# Designing a minibinder for a Brevundimonas peptidylprolyl isomerase

The target is a peptidylprolyl isomerase from Brevundimonas.

Target sequence: MSEIPDIRISSELGDIIIRPNYAKAPVTSAHFVRLVRDGVLNGASFYRTVRSRPKGEGPPSIDVIQGGLGFEHAEKASPVAHENTVDTGLRHEDGAISLAKGGDTPARGEFFICIGDQDILNGGGPPPPDGQGAGFPAFGKVIAGMDVVRRIHQLPSDAPVPGDDPRLIGQFINEPVALRFSVKE

Starting binder sequence: MELSEEDIEELADVFRIMIELFKENGEDEEMEEMYKNAQKMLRKNGFEEAAERFKEVYDEVKAER

Backbone model:
């Protein structure tokens, strides 16, 4: 049997192996593989970590790590059509990989990995601030290296935030983790 | 948003690789599911040119021995 291509995300902290779900989220999966193959993500890092707050201490919060080229360089990757979790059936479960996007802006090459189930990120909910509207396009999962993901999740994250956005305080990793990507064909 | 012809061809190349792998493995349900989902999502979002290119790729792979 030929192997379905996995994506290796390598760092000084170890490797993370991603398996895209090509059948259920074909557009997002193909897009991410293309970014890797074309070298668009060269220079990427894990630069942001989000840790949930205790219940009742502010707005809803999540547990993710986010990587990519960073806010300043995000537009170097092309946009991709949105694949809503209500259509794909892929949910933001523990180890799910998804693409970051703004409210009215499309996803590009910035991605995140869930630590634990992050149901608020799924589509089909109310629009912000009460939910995420169309949600984020989960497209695959970590199949090896969740220990590396959890290590990155706990890194010191007191770096200055872009635009001084108070919602992002405490989320920017002091020493971003440099990444290298490859496709295992 | 709009996809350039170059972007469409690069996505189609990845799509072809995956469809061929499903076919080689005898995973006909996954092959058809990938194609149907791609068509649905691309057309729903107004990317008709990409959807048509993916259809051409799918038909070519299905026609191979």
């Amino acid at each position: 049997m030929s192997e379905i291509p996995d994506i290796r995300i390598s760092s000084e902290l170890g490797d993370i192996i991603i398996r895209p779900n090509y059948a259920k989220a074909p557009v997002t999966s193909a897009h991410f593989v293309r970014l890797v193959r074309d070298g668009v993500l060269n220079g990427a890092s894990f630069y942001r970590t989000v840790r949930s707050r205790p219940k009742g201490e502010g707005p809803p919060s999540i547990d993710v790590i986010q990587g990519g080229l960073g806010f300043e360089h995000a537009e170097k990757a092309s946009p991709v059509a949105h694949e809503n979790t209500v259509d794909t059936g892929l949910r933001h479960e523990d180890g799910a990989i998804s693409l970051a996007k703004g409210g009215d802006t499309p996803a590009r090459g910035e991605f995140f990995i869930c630590i634990g189930d992050q149901d608020i990120l799924n589509g089909g909910g109310p629009p912000p601030p009460d939910g995420q509207g169309a949600g984020f396009p989960a497209f695959g999962k970590v199949i090896a290296g969740m220990d590396v993901v959890r290590r990155i999740h706990q890194l010191p994250s007191d770096a200055p935030v872009p635009g001084d956005d108070p919602r992002l305080i405490g989320q920017f990793i002091n020493e971003p983790v440099a990444l290298r990507f490859s496709v295992k064909e | 948003m709009e996809l350039s012809e170059e972007d469409i061809e690069e996505l189609a190349d990845v799509f072809r690789i995956m469809i061929e792998l499903f076919k080689e493995n005898g995973e006909d349900e996954e092959m058809e599911e990938m194609y149907k989902n791609a068509q649905k999502m691309l057309r729903k979002n107004g990317f008709e040119e990409a959807a048509e290119r993916f259809k051409e790729v799918y038909d070519e792979v299905k026609a191979e021995r």

All structures and binding outcomes here are computed predictions of the interface, with no experiment behind them.

## The binder's helices and N-terminus

What does Glu10→Val + Asn25→Asp + Leu42→Phe do to the starting binder? It makes predicted binding weaker. The first two edits lie in helix 1 and the third in helix 2. Neither version can be placed reliably on the target, so contacts cannot explain the result, and the start remains the parent sequence.

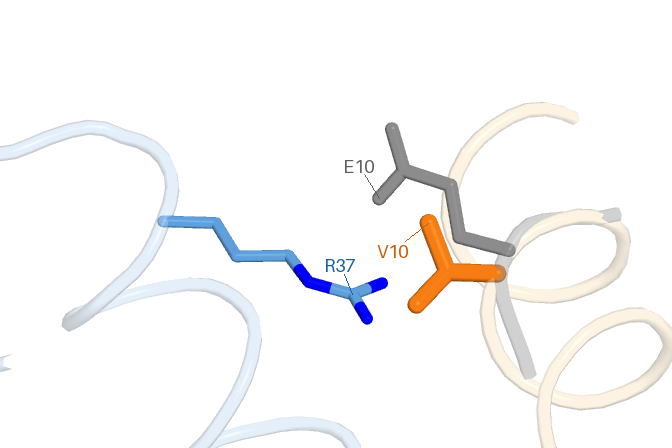
Glu10→Val with target Arg37, the old binder laid onto the new pose; in close-ups the old side chain is gray, the new one orange and target residues blue. The close-ups each come from a single predicted structure, whose polar contacts are dashed; only those that persist from model to model count as bonds in the text.

How does Val14→Glu + Met18→Lys + Asn37→Tyr fare? It underperforms in silico and is dropped. Two nonpolar side chains in helix 1 become charged and helix 2 gains an aromatic ring, but the binder's position stays uncertain.

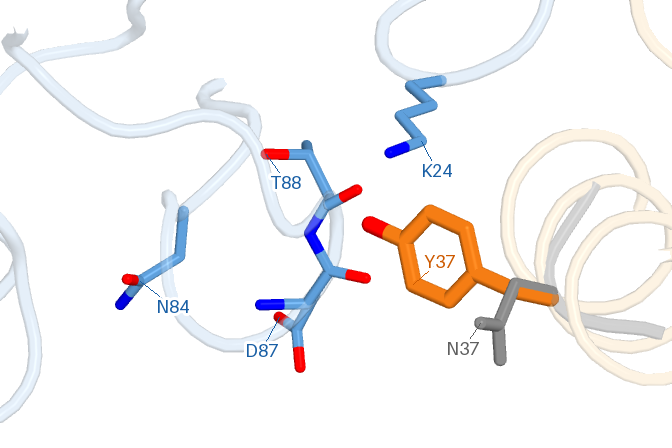
Asn37→Tyr with target Lys24, Asn84, Asp87 and Thr88, the old binder laid onto the new pose.

What follows from Met34→Leu alone, in helix 2? The modelled interaction gets weaker, so methionine stays. The edit trades a flexible nonpolar chain for a branched one, with no dependable complex to show why that matters.

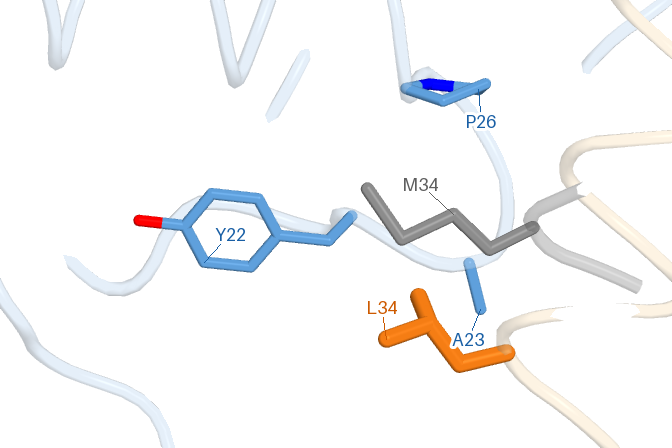
Met34→Leu with target Tyr22, Ala23 and Pro26.

Where does Leu11→Asp + Phe22→Leu + Glu33→Trp lead? Predicted binding is weaker, and the parent sequence stands. Helix 1 gains an acid and loses a ring, while helix 2 exchanges an acid for a ring. The binding arrangement remains unresolved, and no single edit can be blamed.

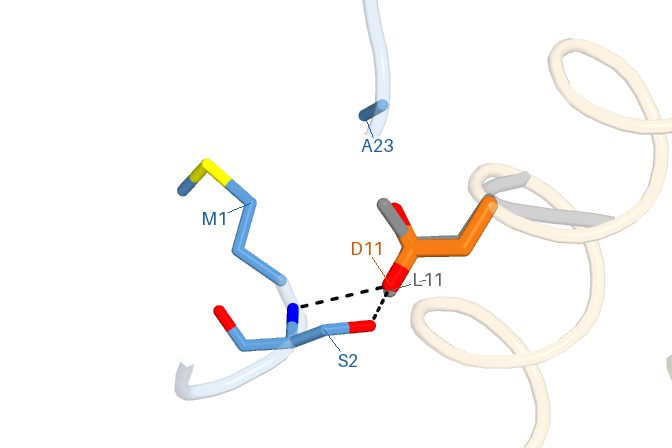
Leu11→Asp with target Met1, Ser2 and Ala23, the old binder laid onto the new pose.

What happens with Met1→Phe, in the binder's N-terminal loop? Predicted binding is far stronger, and the edit joins the parent sequence. The binder now has a well-defined place on the target, with Phe1 resting against target loop residues Pro79, Val80 and Pro106. Aromatic rings pack well against proline and valine, so this contact plausibly anchors the whole binder.

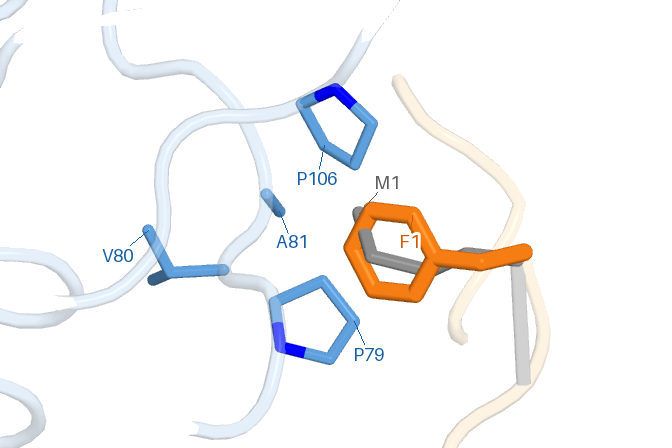
Met1→Phe with target Pro79, Val80, Ala81 and Pro106.

## The contact face of helix 2

How does the binder respond to Met34→Ala? The modelled interaction gets weaker, and the edit is discarded. Met34 reaches target Tyr22, Ala23 and Pro26, whereas alanine reaches only Ala23. Binder Glu30 also comes to touch target Ala23, apparently without making up the loss. Given the earlier leucine result, this site may favor methionine's particular length and flexibility.

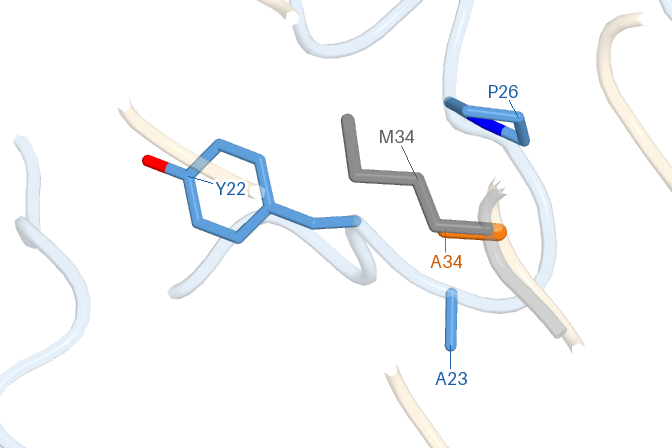
Met34→Ala with target Tyr22, Ala23 and Pro26.

What comes of Ile17→Val + Ala38→Leu + Leu42→Met, three nonpolar exchanges? The variant underperforms in silico and is not kept. In helix 2, Leu38 still meets target Pro26, but Met42 gives up leucine's contact with target Val27. In helix 1, Val17 loses a marginal contact with target Arg37.

The effects spread further: binder Phe1 leaves target Pro79 and Pro106, and binder Leu11 leaves target Ala30, although binder Met18 and Glu30 pick up target Ile4 and Ala23, respectively. The binder may be seated differently, but the responsible edit is not isolated.

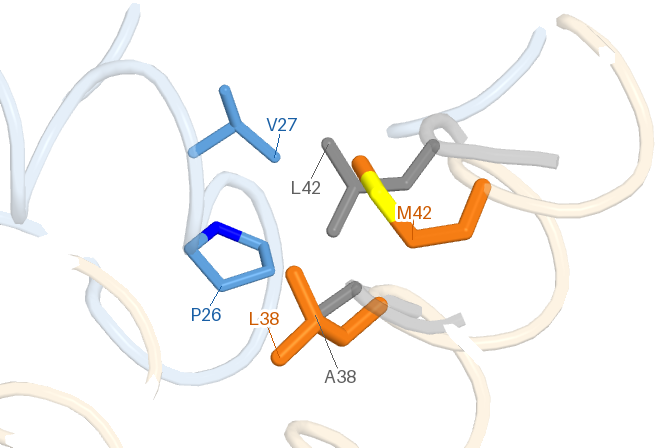
Ala38→Leu + Leu42→Met with target Pro26 and Val27.

What is the effect of Met41→Ala in helix 2? The modelled interaction gets stronger, and Ala41 is carried forward. Methionine lies against target Val27, Ala81 and Glu83, and alanine keeps only Glu83. In exchange, binder Lys40 meets target Asp87 and forms a salt bridge with it, while binder Asn45 reaches target Ala81. Removing bulk probably lets this stretch of helix settle against the target.

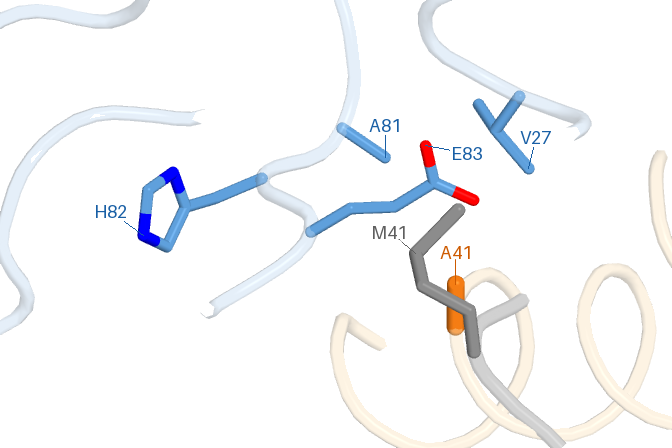
Met41→Ala with target Val27, Ala81, His82 and Glu83.

## The end of helix 1 and the length of helix 2

Does Asn25→Leu, late in helix 1, change anything? Predicted binding is about the same, so the parent sequence keeps asparagine. A hydrogen bond to the backbone of target Ser2 gives way to nonpolar contact with target Ile4, perhaps an even trade.

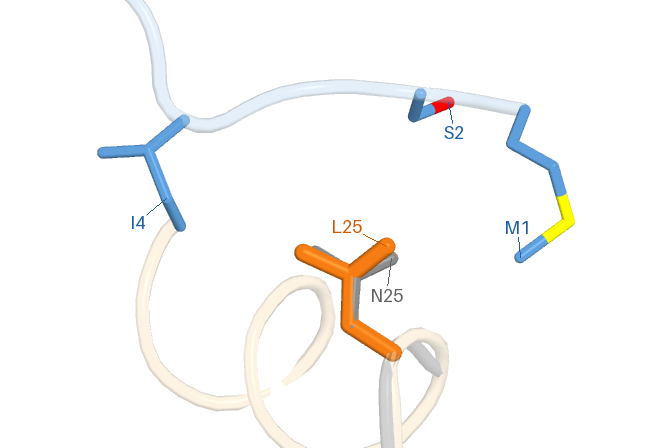
Asn25→Leu with target Met1, Ser2 and Ile4.

What does the charge reversal Lys40→Glu do in helix 2? The modelled interaction is essentially unchanged, and Lys40 stays. Glutamate loses both the packing and the salt bridge with target Asp87 and finds no lasting partner. That bridge therefore seems dispensable, and is unlikely to be the main reason for the gain from Met41→Ala.

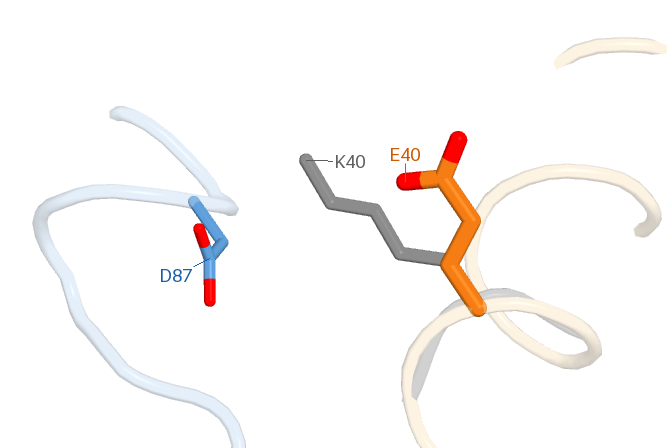
Lys40→Glu with target Asp87.

How does Phe22→Asn + Glu24→Leu + Glu33→Ala compare with the parent sequence? Predicted binding is far weaker, and the edits are rejected. Beforehand, binder Phe22 sits against target Ile4 and Tyr22, binder Glu24 hydrogen-bonds to target Ser2, and binder Glu33 touches target Ala23 and pairs with target Lys24. Afterward, the binder has no reliable placement at all. Aromatic packing and polar links disappear together, so their shares cannot be separated.

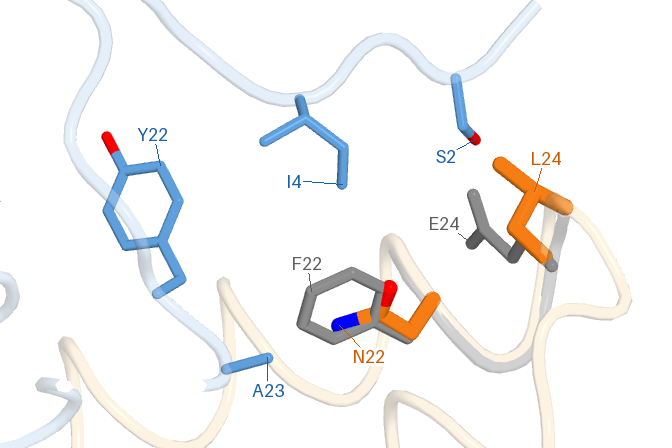
Phe22→Asn + Glu24→Leu with target Ser2, Ile4, Tyr22 and Ala23, the variant laid onto the earlier design's pose.

What about Asn25→His? It performs on a par with the parent sequence in silico and is not adopted. Histidine leans on target Glu3 instead of bonding to the backbone of target Ser2, and binder Glu24 loses its own hydrogen bond to that serine. As the leucine trial also suggests, links to target Ser2 appear to contribute little.

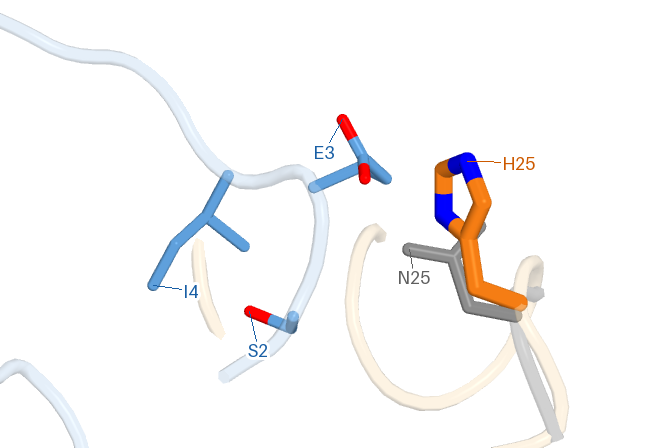
Asn25→His with target Ser2, Glu3 and Ile4.

What results from Ala38→Glu in helix 2? The modelled interaction gets much weaker, so alanine remains. Its methyl group fits against target Pro26, whereas the glutamate variant no longer docks convincingly. A likely reason is that a larger, charged group would have to shed water against a nonpolar ring. Leucine, large but uncharged, preserves that contact in its earlier trial.

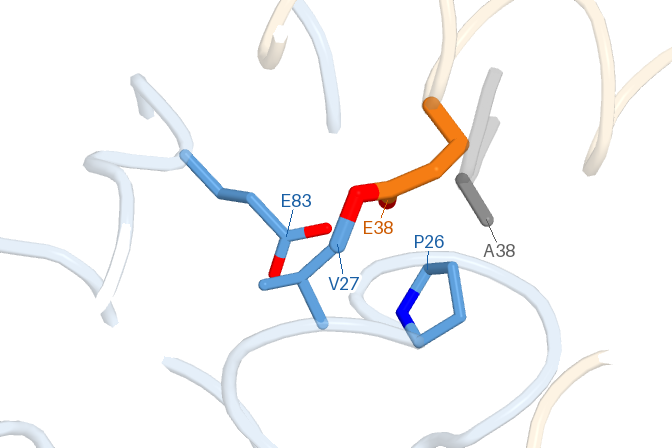
Ala38→Glu with target Pro26, Val27 and Glu83.

How does Lys44→Asp, farther along helix 2, turn out? Predicted binding holds roughly level, and the parent sequence is retained. A salt bridge to target Asp87 becomes a close approach of two negative charges, and binder Lys40 loses its bridge too. These contacts would suggest a penalty; water may screen the charges here.

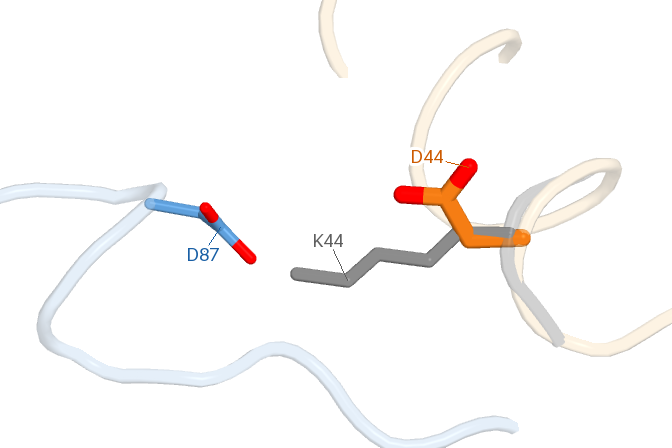
Lys44→Asp with target Asp87.

## The contact face of helix 1

What does Ile17→Glu + Leu21→His + Phe47→Gln bring? The variant outperforms the parent sequence in silico, and all three edits are carried forward. In helix 1, Glu17 forms a salt bridge with target Arg37, which isoleucine only grazes. Leu21 touches target Ser2 and Ile4, whereas His21 touches target Glu3 and Ile4 and hydrogen-bonds to the Ile4 backbone. In a binder loop, Gln47 retains just a trace of phenylalanine's contact with target Ala81.

Elsewhere, binder Glu30 and Asn45 gain packing against target Ala23 and His82, respectively, while binder Glu24 and Asn25 lose their hydrogen bonds to target Ser2. The new salt bridge and backbone bond are plausible sources of the gain, but neither is tested alone.

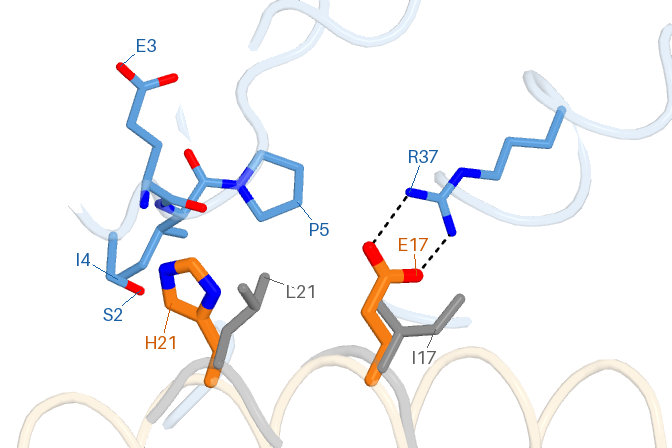
Leu21→His + Ile17→Glu with target Ser2, Glu3, Ile4, Pro5 and Arg37.

How does Phe22→Ile in helix 1 affect the design? Predicted binding is weaker, and phenylalanine stays. Its ring spans target Ile4 and Tyr22, while isoleucine holds no consistent contact, although binder His21 gains one with target Pro5. Nonpolar character alone seems insufficient without the ring's reach. This fits the earlier leucine and asparagine variants, though both include other edits.

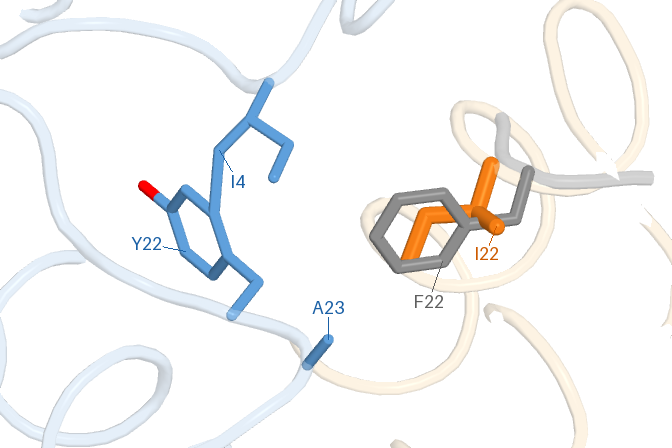
Phe22→Ile with target Ile4, Tyr22 and Ala23.

## The whole interface

The best design carries Met1→Phe + Ile17→Glu + Leu21→His + Met41→Ala + Phe47→Gln. Its predicted binding is far stronger than that of the start, and its interface is modelled with confidence.

Final binder sequence: FELSEEDIEELADVFREMIEHFKENGEDEEMEEMYKNAQKALRKNGQEEAAERFKEVYDEVKAER

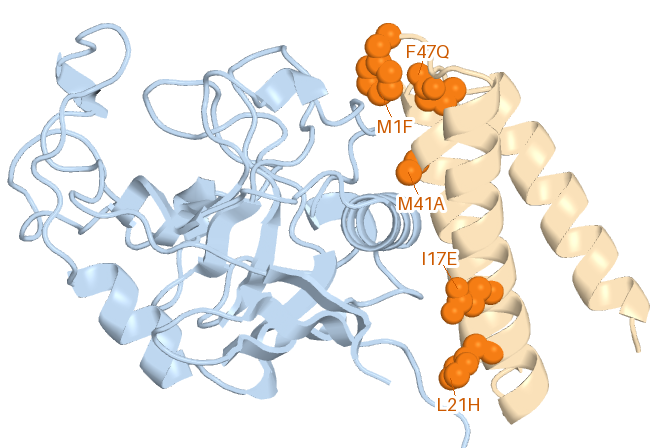
The final complex, with the target pale blue, the binder pale orange and side chains that differ from the start as orange spheres.

The predictions favor an aromatic ring at binder position 1, against target Pro79, Val80 and Pro106, and another at position 22, against target Ile4 and Tyr22. Along helix 2 they favor a long, flexible methionine at 34, a small nonpolar residue at 38 facing target Pro26, and a small residue at 41. Support for an acid at 17 opposite target Arg37, a histidine at 21 bonding to the target backbone, and a leucine at 42 on target Val27 comes only from combined edits.

The models argue against a negative charge at binder position 38, a shorter side chain at 34, methionine's bulk at 41 and loss of the ring at 22. Positions 25, 40 and 44 tolerate the single edits tried, suggesting that links to target Ser2 and Asp87 matter less to predicted binding than well-fitted nonpolar packing.